# Edits to an antibody Fv against an alpha-crystallin B chain-like protein

Target, an alpha-crystallin B chain-like protein: MKLDKDKFSVLLDVKHFSPEELNVKVVGDYIEVHAKHEERPDEHGYISREFHRRYMVPKGIDPAALTSALSPEGVLSITAPTKAPQVERSIPISRQEKPAVTGK

Starting Fv, heavy and light variable domains: VH: EVQLVQSGAEVKKPGASVKVSCKASGYTFTGYDISWVRQAPGQRLEWMGYIDKGGRSTKYNEKFTGRVTITRDTSASTAYMELSSLRSEDTAVYYCARDLKRGIISLLGVFDYWGQGTLVTVSS VL: DIQMTQSPSSLSASVGDRVTITCRASQDISNNLNWYQQKPGKAPKLLLYYADFLASGVPSRFSGSGSGTDYTLTISSLQPEDFATYFCQQFYSFPLTFGGGTKVEIK

Computed backbone of the complex, before any changes:
Amino acid sequence: MKLDKDKFSVLLDVKHFSPEELNVKVVGDYIEVHAKHEERPDEHGYISREFHRRYMVPKGIDPAALTSALSPEGVLSITAPTKAPQVERSIPISRQEKPAVTGK
Amino acid sequence: EVQLVQSGAEVKKPGASVKVSCKASGYTFTGYDISWVRQAPGQRLEWMGYIDKGGRSTKYNEKFTGRVTITRDTSASTAYMELSSLRSEDTAVYYCARDLKRGIISLLGVFDYWGQGTLVTVSS
Amino acid sequence: DIQMTQSPSSLSASVGDRVTITCRASQDISNNLNWYQQKPGKAPKLLLYYADFLASGVPSRFSGSGSGTDYTLTISSLQPEDFATYFCQQFYSFPLTFGGGTKVEIK
């Protein structure tokens, strides 16, 4: 997990898993990664693998701005910008507005 | 485009069970979690539980634990919610909804598409 | 369970009015809050998520603000199609919980 001046990133070696075997979720302030594959042969016999990982998203990182990619080499990258994020947001009103109606 | 089409309205007696279906189209069904939410007449929405995209993990609102079962059938692109031991308080519209995704990341609890709803009436 | 309290429960307004609806959580939910619009006999429609992100296809007259426990939905200029009930919903922790709704009626 890296936090640079311009971005937050997580790199995770998941070379033993296909994309279908990966579950990546944002829950509260955490990124949850669950990977599991069933028993299959390797050069020594048979193997199954499972792991769970939770990464705390640092303050100042918007979880809704997280993006992900899986490289051909089997590296899962999860990234977000650290400054002035330009994600789809409601635009603050910068010019005069009518007074709001606040019913009772 | 993206659609979640639910089974038709049901009338049940107290003590019976109901199973509502939610057929997905216009997107890759196996890539998304599905939640079930109900709304009794004039009441707020009430989350019942969800099933993950792989069908291996479920989570239920404690209020319904023991009576609700959520399943999915990938070959039919369909999710199901079964509620047992029905009582009059279970009269409601039942909705399926999917979680919003950004890339491979699911935003659990953000529902971007909903089924049309299934009215279940429980009366003697 | 996190309780979600909306106010007002209803309001009457005219086309063109600026409308503000509030939602209070019983604990800090760290902007893990969504807003939905629901018309009679219809399923909810996602308007905003993570407090202030506009959902796809939603007009820019809808905006969200707030943090911690207090959140606000604003409609800058009410349109005829905006007469509906609006719900907030937290997704910070399970069980997911919804507010009681605010019915916006035409005057």

The site centred on the target strand from Leu22 to Val27 and the nearby stretch from Asp62 to Ser68. Heavy CDR-H3 lay along that strand, light CDR-L2 lay over target Pro63 and Ala64, and the light framework met the target's C-terminal tail. Numbering is sequential along each chain.

All structures and binding effects here were computed and would need experiments to confirm them.

## Light Tyr50Ser

Light Tyr50, in CDR-L2, rested against target Pro63 and Ala64. Serine was predicted to be tolerated, and the parent sequence stayed. It kept the Ala64 contact but lost Pro63, suggesting that the ring was dispensable.

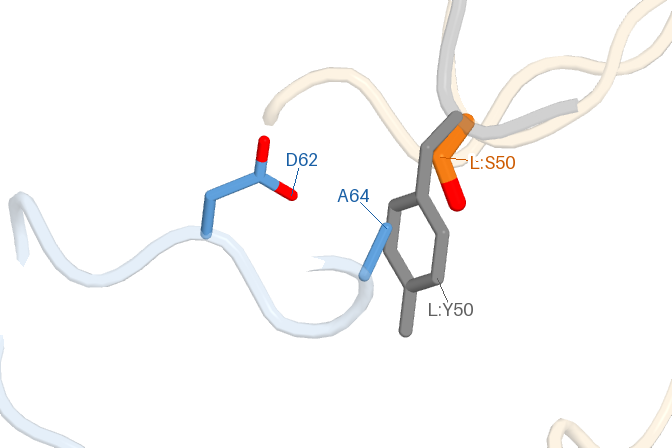
Light Tyr50Ser near target Asp62 and Ala64, with the old side chain gray, the new one orange and target residues blue. Each close-up shows one of several predicted models, with close polar atoms joined by dashes; the text follows the consensus of the predictions, so the two can differ.

## Heavy Lys53Tyr

Heavy Lys53, in CDR-H2, hydrogen-bonded to the target Leu22 backbone and touched Asn23. With tyrosine, predicted binding was about the same, so lysine remained. Tyrosine kept Asn23 and hydrogen-bonded to target Glu21 and His34, but lost contacts, including the heavy Ile104 bond to target Ser68, may have offset these gains.

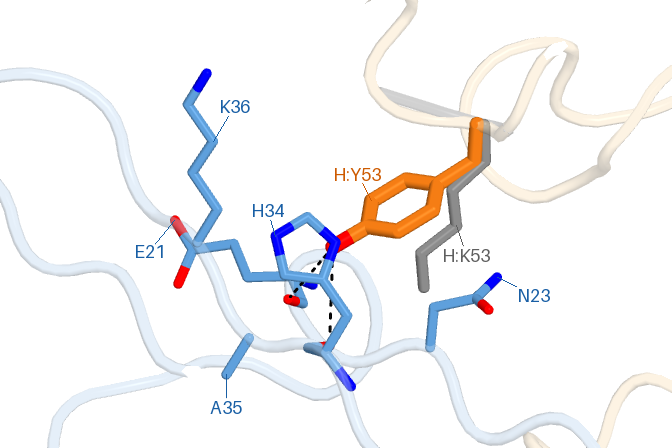
Heavy Lys53Tyr with target Glu21, Asn23 and His34.

## Heavy Asp112His

Heavy Asp112, in CDR-H3, had no lasting contact with the target. The edit was predicted to be neutral and was not kept. Histidine made no lasting contact either, although the pose shifted and a few contacts elsewhere dropped away.

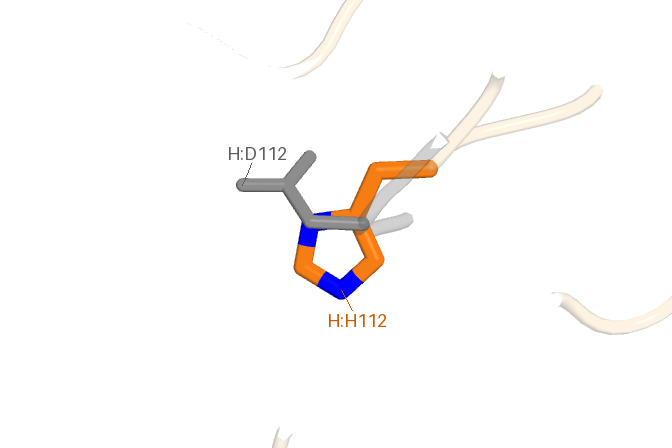
Heavy Asp112His, with no target residue close enough to draw.

## Heavy Arg102Leu

Heavy Arg102, in CDR-H3, hydrogen-bonded to the backbone of target Ala64. Leucine was predicted to stabilize the complex, and this variant became the parent sequence. Nonpolar contact with Ala64 replaced the hydrogen bond. The patch around Pro63, Ala64 and Leu66 probably suited a hydrophobic side chain better than a charged one.

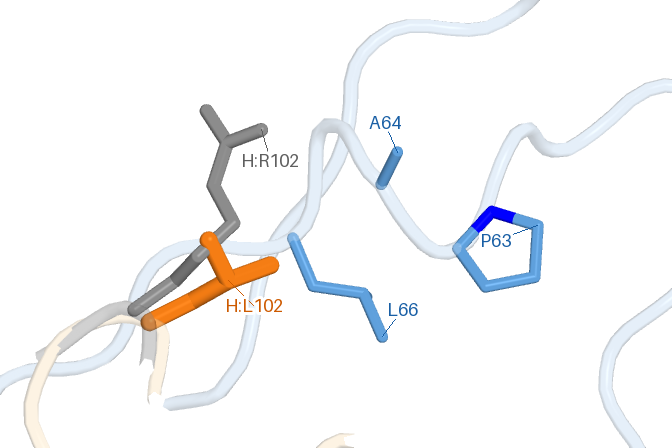
Heavy Arg102Leu with target Pro63, Ala64 and Leu66.

## Heavy Leu108Glu

Heavy Leu108, also in CDR-H3, lay against target Val27. Glutamate was predicted to be severely damaging and was discarded. The variant could not be placed reliably on the target, plausibly because a carboxylate beside valine would shed water without compensation.

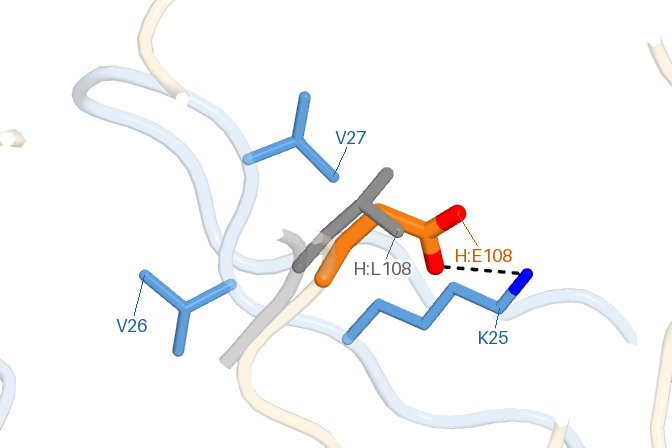
Heavy Leu108Glu with target Lys25, Val26 and Val27.

## Heavy Gly103Lys

Heavy Gly103 only grazed target Ser68. The lysine variant was expected to be a weaker binder, so glycine stayed. Lysine found no steady partner. The contacts did not explain the loss, though CDR-H3 may have needed glycine's flexibility.

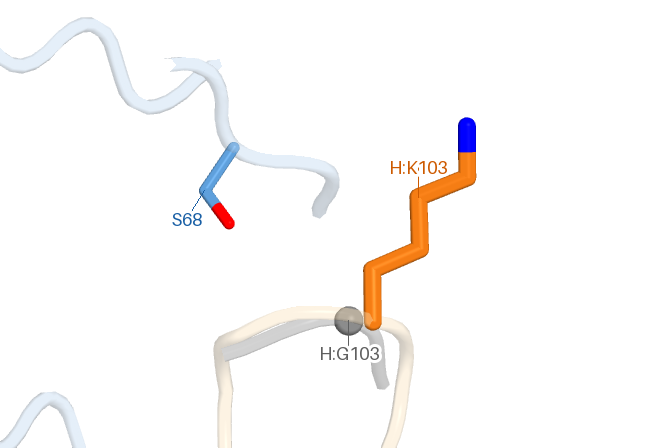
Heavy Gly103Lys beside target Ser68.

## Light Tyr50Glu

Light Tyr50, still against target Pro63 and Ala64, next became glutamate. This was predicted to destabilize the complex greatly and was dropped. No dependable binding mode emerged. Since serine had been tolerated, the likely problem was the negative charge, beside a nonpolar patch and target Asp62.

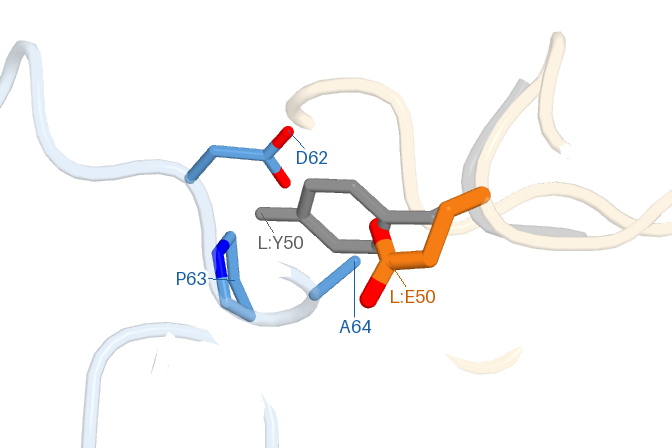
Light Tyr50Glu with target Asp62, Pro63 and Ala64.

## Heavy Ser106Pro

Heavy Ser106, in CDR-H3, formed backbone-to-backbone hydrogen bonds with target Val24 and Val26. Proline was predicted to be highly damaging, and the parent sequence stood. The variant's placement was uncertain. Proline lacks an amide hydrogen and restricts the backbone, which probably broke the strand pairing.

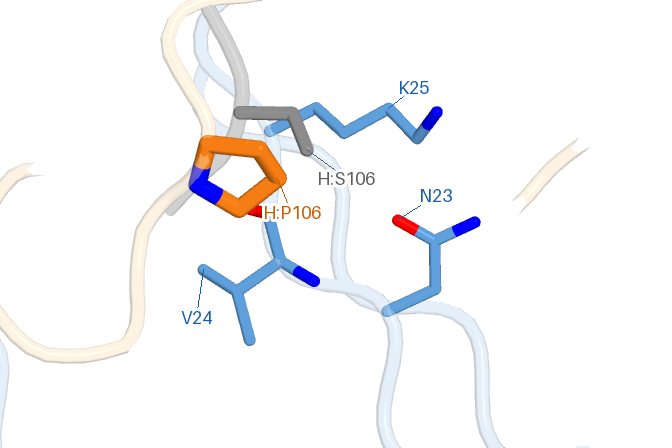
Heavy Ser106Pro with target Asn23, Val24 and Lys25.

## Heavy Tyr50Gly/light Ser30Tyr

Heavy Tyr50, in CDR-H2, brushed target Lys25, and light Ser30, in CDR-L1, brushed target Asp29. Together the edits were expected to give a far weaker binder, and neither was kept. No reliable complex was modelled. Removing one ring may have undermined the loops, or adding the other may have crowded the interface; the effects could not be separated.

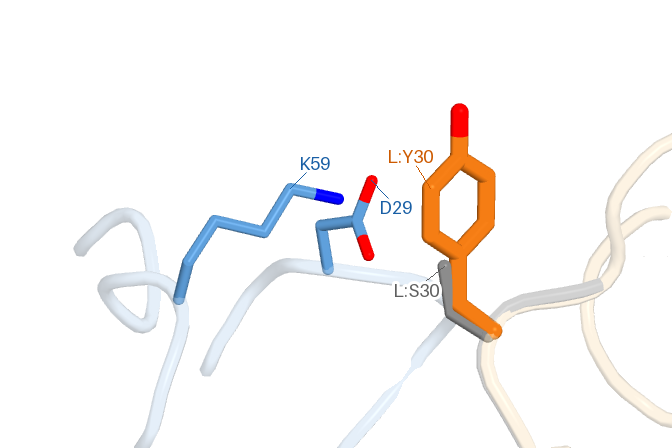
Light Ser30Tyr laid onto the parent's pose, near target Asp29 and Lys59.

## Heavy Ile105Tyr

Heavy Ile105 nestled against target Val24 and Ser68. A large destabilization was predicted for tyrosine, so isoleucine was retained. The variant had no well-defined position on the target. The space between these target strands was probably too tight for a long ring with a polar tip.

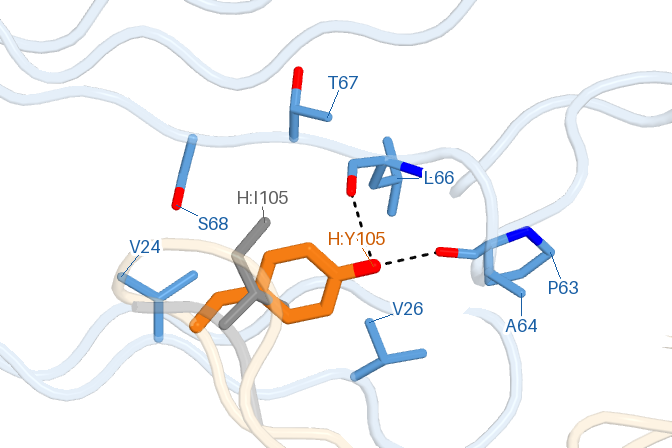
Heavy Ile105Tyr among target Val24, Val26, Leu66 and Ser68.

## Heavy Ile104Leu

Heavy Ile104 leaned on target Ser68. Leucine was predicted to be tolerated without benefit and was not adopted. Its contact with Ser68 was a hydrogen bond from its own backbone, suggesting that the exact branching of the side chain mattered little.

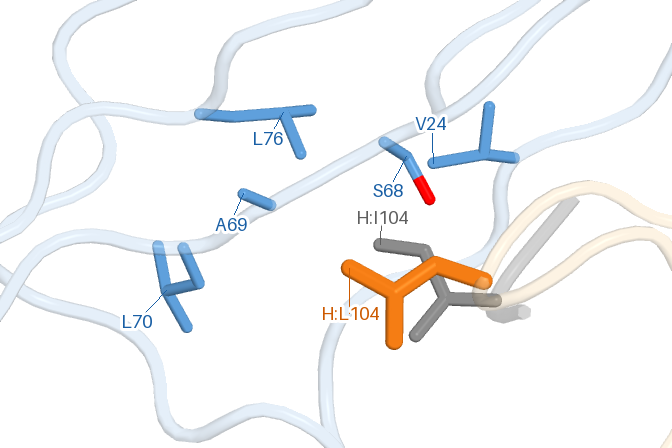
Heavy Ile104Leu with target Val24, Ser68, Leu70 and Leu76.

## Heavy Tyr50Glu/Arg56Tyr

In the parent's CDR-H2, heavy Tyr50 and Arg56 made only marginal contact with target Lys25 and Lys36, respectively. The pair of edits was predicted to be damaging and was set aside. Glu50 still only skimmed Lys25, while Tyr56 lay against Lys36 and hydrogen-bonded to target Glu38. These contacts did not explain the loss. Both variants lacking heavy Tyr50 fared poorly, but each carried a second edit.

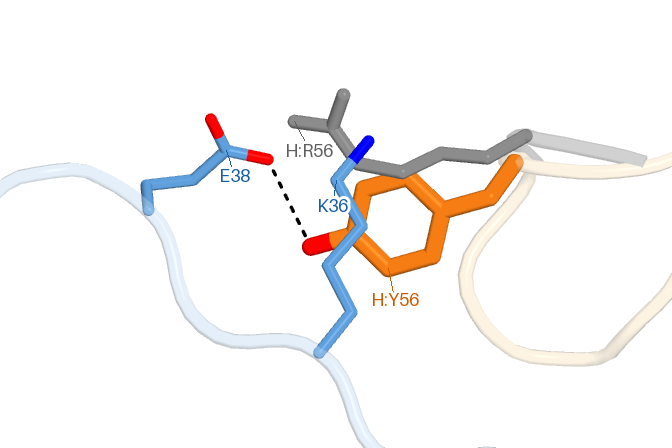
Heavy Arg56Tyr with target Lys36 and Glu38.

## Heavy Leu102Gly

Heavy Leu102 covered target Ala64. With glycine, the Fv was expected to be a much weaker binder, so leucine stayed. No trustworthy pose was found. Both arginine and leucine had reached Ala64, whereas glycine probably left the patch bare and loosened the loop.

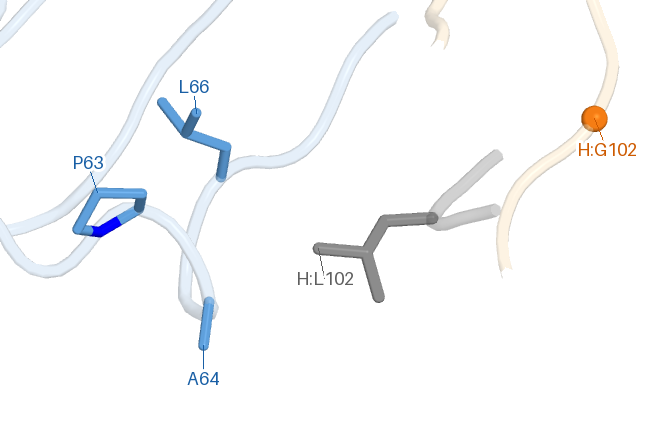
Heavy Leu102Gly laid onto the parent's pose, near target Pro63, Ala64 and Leu66.

## Heavy Ser106Asp

Heavy Ser106, paired with the backbone of target Val24 and Val26, was changed to aspartate. The edit was predicted to destabilize the complex and was not kept. Yet the pairing survived, and aspartate formed a salt bridge with target Lys25. Partly burying a charge near heavy Asp33, that lysine's partner in the starting design, may have cost more than the bridge returned.

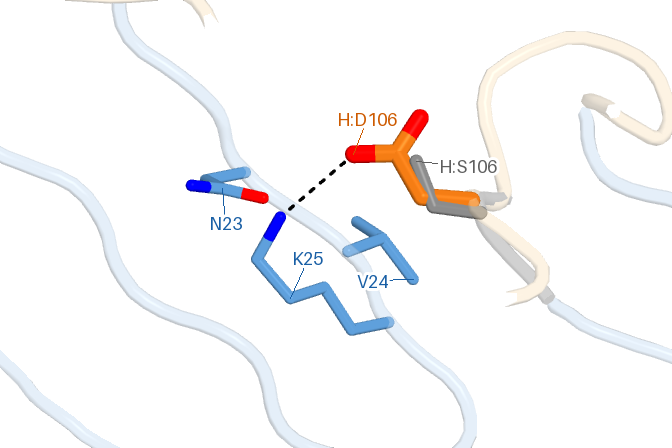
Heavy Ser106Asp with target Asn23, Val24 and Lys25.

## Heavy Ser106Thr

The same strand-pairing serine was then replaced by threonine. This was predicted to be advantageous and entered the parent sequence. Threonine preserved the backbone bonds to target Val24 and Val26 and added contact with Lys25. Its branched side chain favors extended strands, and it probably helped by supplying that contact without aspartate's charge or proline's disruption.

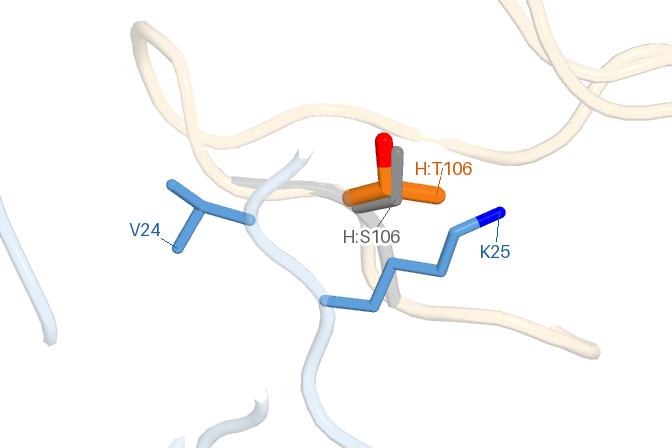
Heavy Ser106Thr with target Val24 and Lys25.

## Light Phe53Thr

Light Phe53, in CDR-L2, lay against target Asp62 and Ala64. The threonine variant was expected to be a stronger binder and was carried forward. Threonine touched only Ala64, and a small polar group may have suited the surroundings of Asp62 better than a ring. Elsewhere, heavy Arg56 regained its original salt bridge with target Glu38, though also its closeness to the like charge of Lys36.

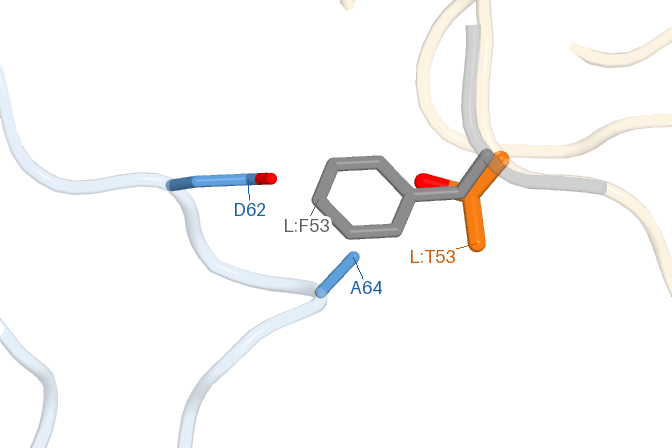
Light Phe53Thr with target Asp62 and Ala64.

## Light Ser30Asn/Phe91Leu

Light Ser30 and Phe91, the latter in CDR-L3, had only glancing contact with target Asp29 and Gly28, respectively. The combination was predicted to stabilize the complex, and both edits were kept. Asn30 hydrogen-bonded to Asp29, Leu91 remained at the fringe of Gly28, and light Phe94 gained contact with target Val27. The new hydrogen bond was a plausible contributor, but neither edit was tested alone.

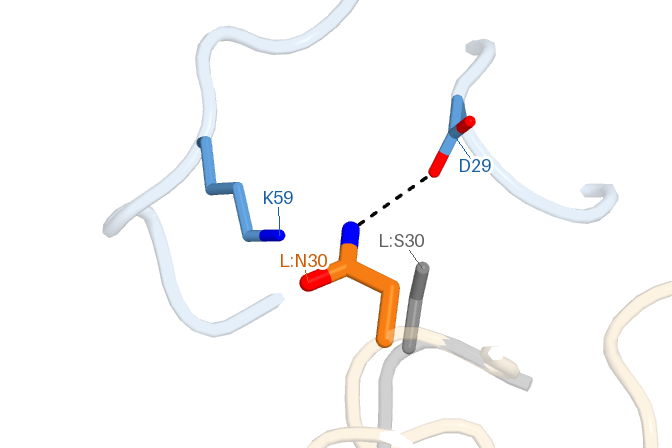
Light Ser30Asn with target Asp29 and Lys59.

## The resulting design

The best design carried heavy Arg102Leu/Ser106Thr and light Ser30Asn/Phe53Thr/Phe91Leu. It was expected to be a far stronger binder than the starting Fv, and its interface was modelled with confidence.

Final Fv: VH: EVQLVQSGAEVKKPGASVKVSCKASGYTFTGYDISWVRQAPGQRLEWMGYIDKGGRSTKYNEKFTGRVTITRDTSASTAYMELSSLRSEDTAVYYCARDLKLGIITLLGVFDYWGQGTLVTVSS VL: DIQMTQSPSSLSASVGDRVTITCRASQDINNNLNWYQQKPGKAPKLLLYYADTLASGVPSRFSGSGSGTDYTLTISSLQPEDFATYFCQQLYSFPLTFGGGTKVEIK

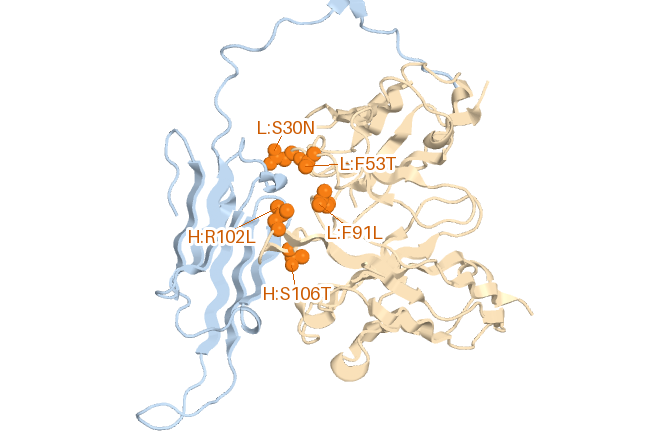
The whole final complex, with the target pale blue, the binder pale orange and side chains that differ from the start as orange spheres.

## What this target wants from a binder

The predictions favored a heavy CDR-H3 that paired with the target's backbone at Val24 and Val26, flanked by aliphatic side chains. Heavy 106 did best with threonine, neutral and suited to a strand. Leucine at heavy 102 covered target Ala64, Ile105 reached target Val24, Leu66, Ser68 and Ile78, and Leu108 lay along target Lys25 and Val26. Glycine was preferred to lysine at heavy 103, while 104 accepted isoleucine or leucine.

Around this core, the models favored uncharged residues at light 50, threonine over phenylalanine at light 53, and light Asn30 near target Asp29 in combination with Leu91. Salt bridges from heavy Asp33 to target Lys25, from heavy Arg56 to target Glu38, and from the light framework to the target's tail were present, but their separate value was untested.

The predictions argued against acidic residues at heavy 106, heavy 108 and light 50, proline at heavy 106, tyrosine at heavy 105 and glycine at heavy 102. Less certainly, they also argued for leaving heavy Tyr50 alone. An added hydrogen bond or salt bridge did not by itself ensure better predicted binding.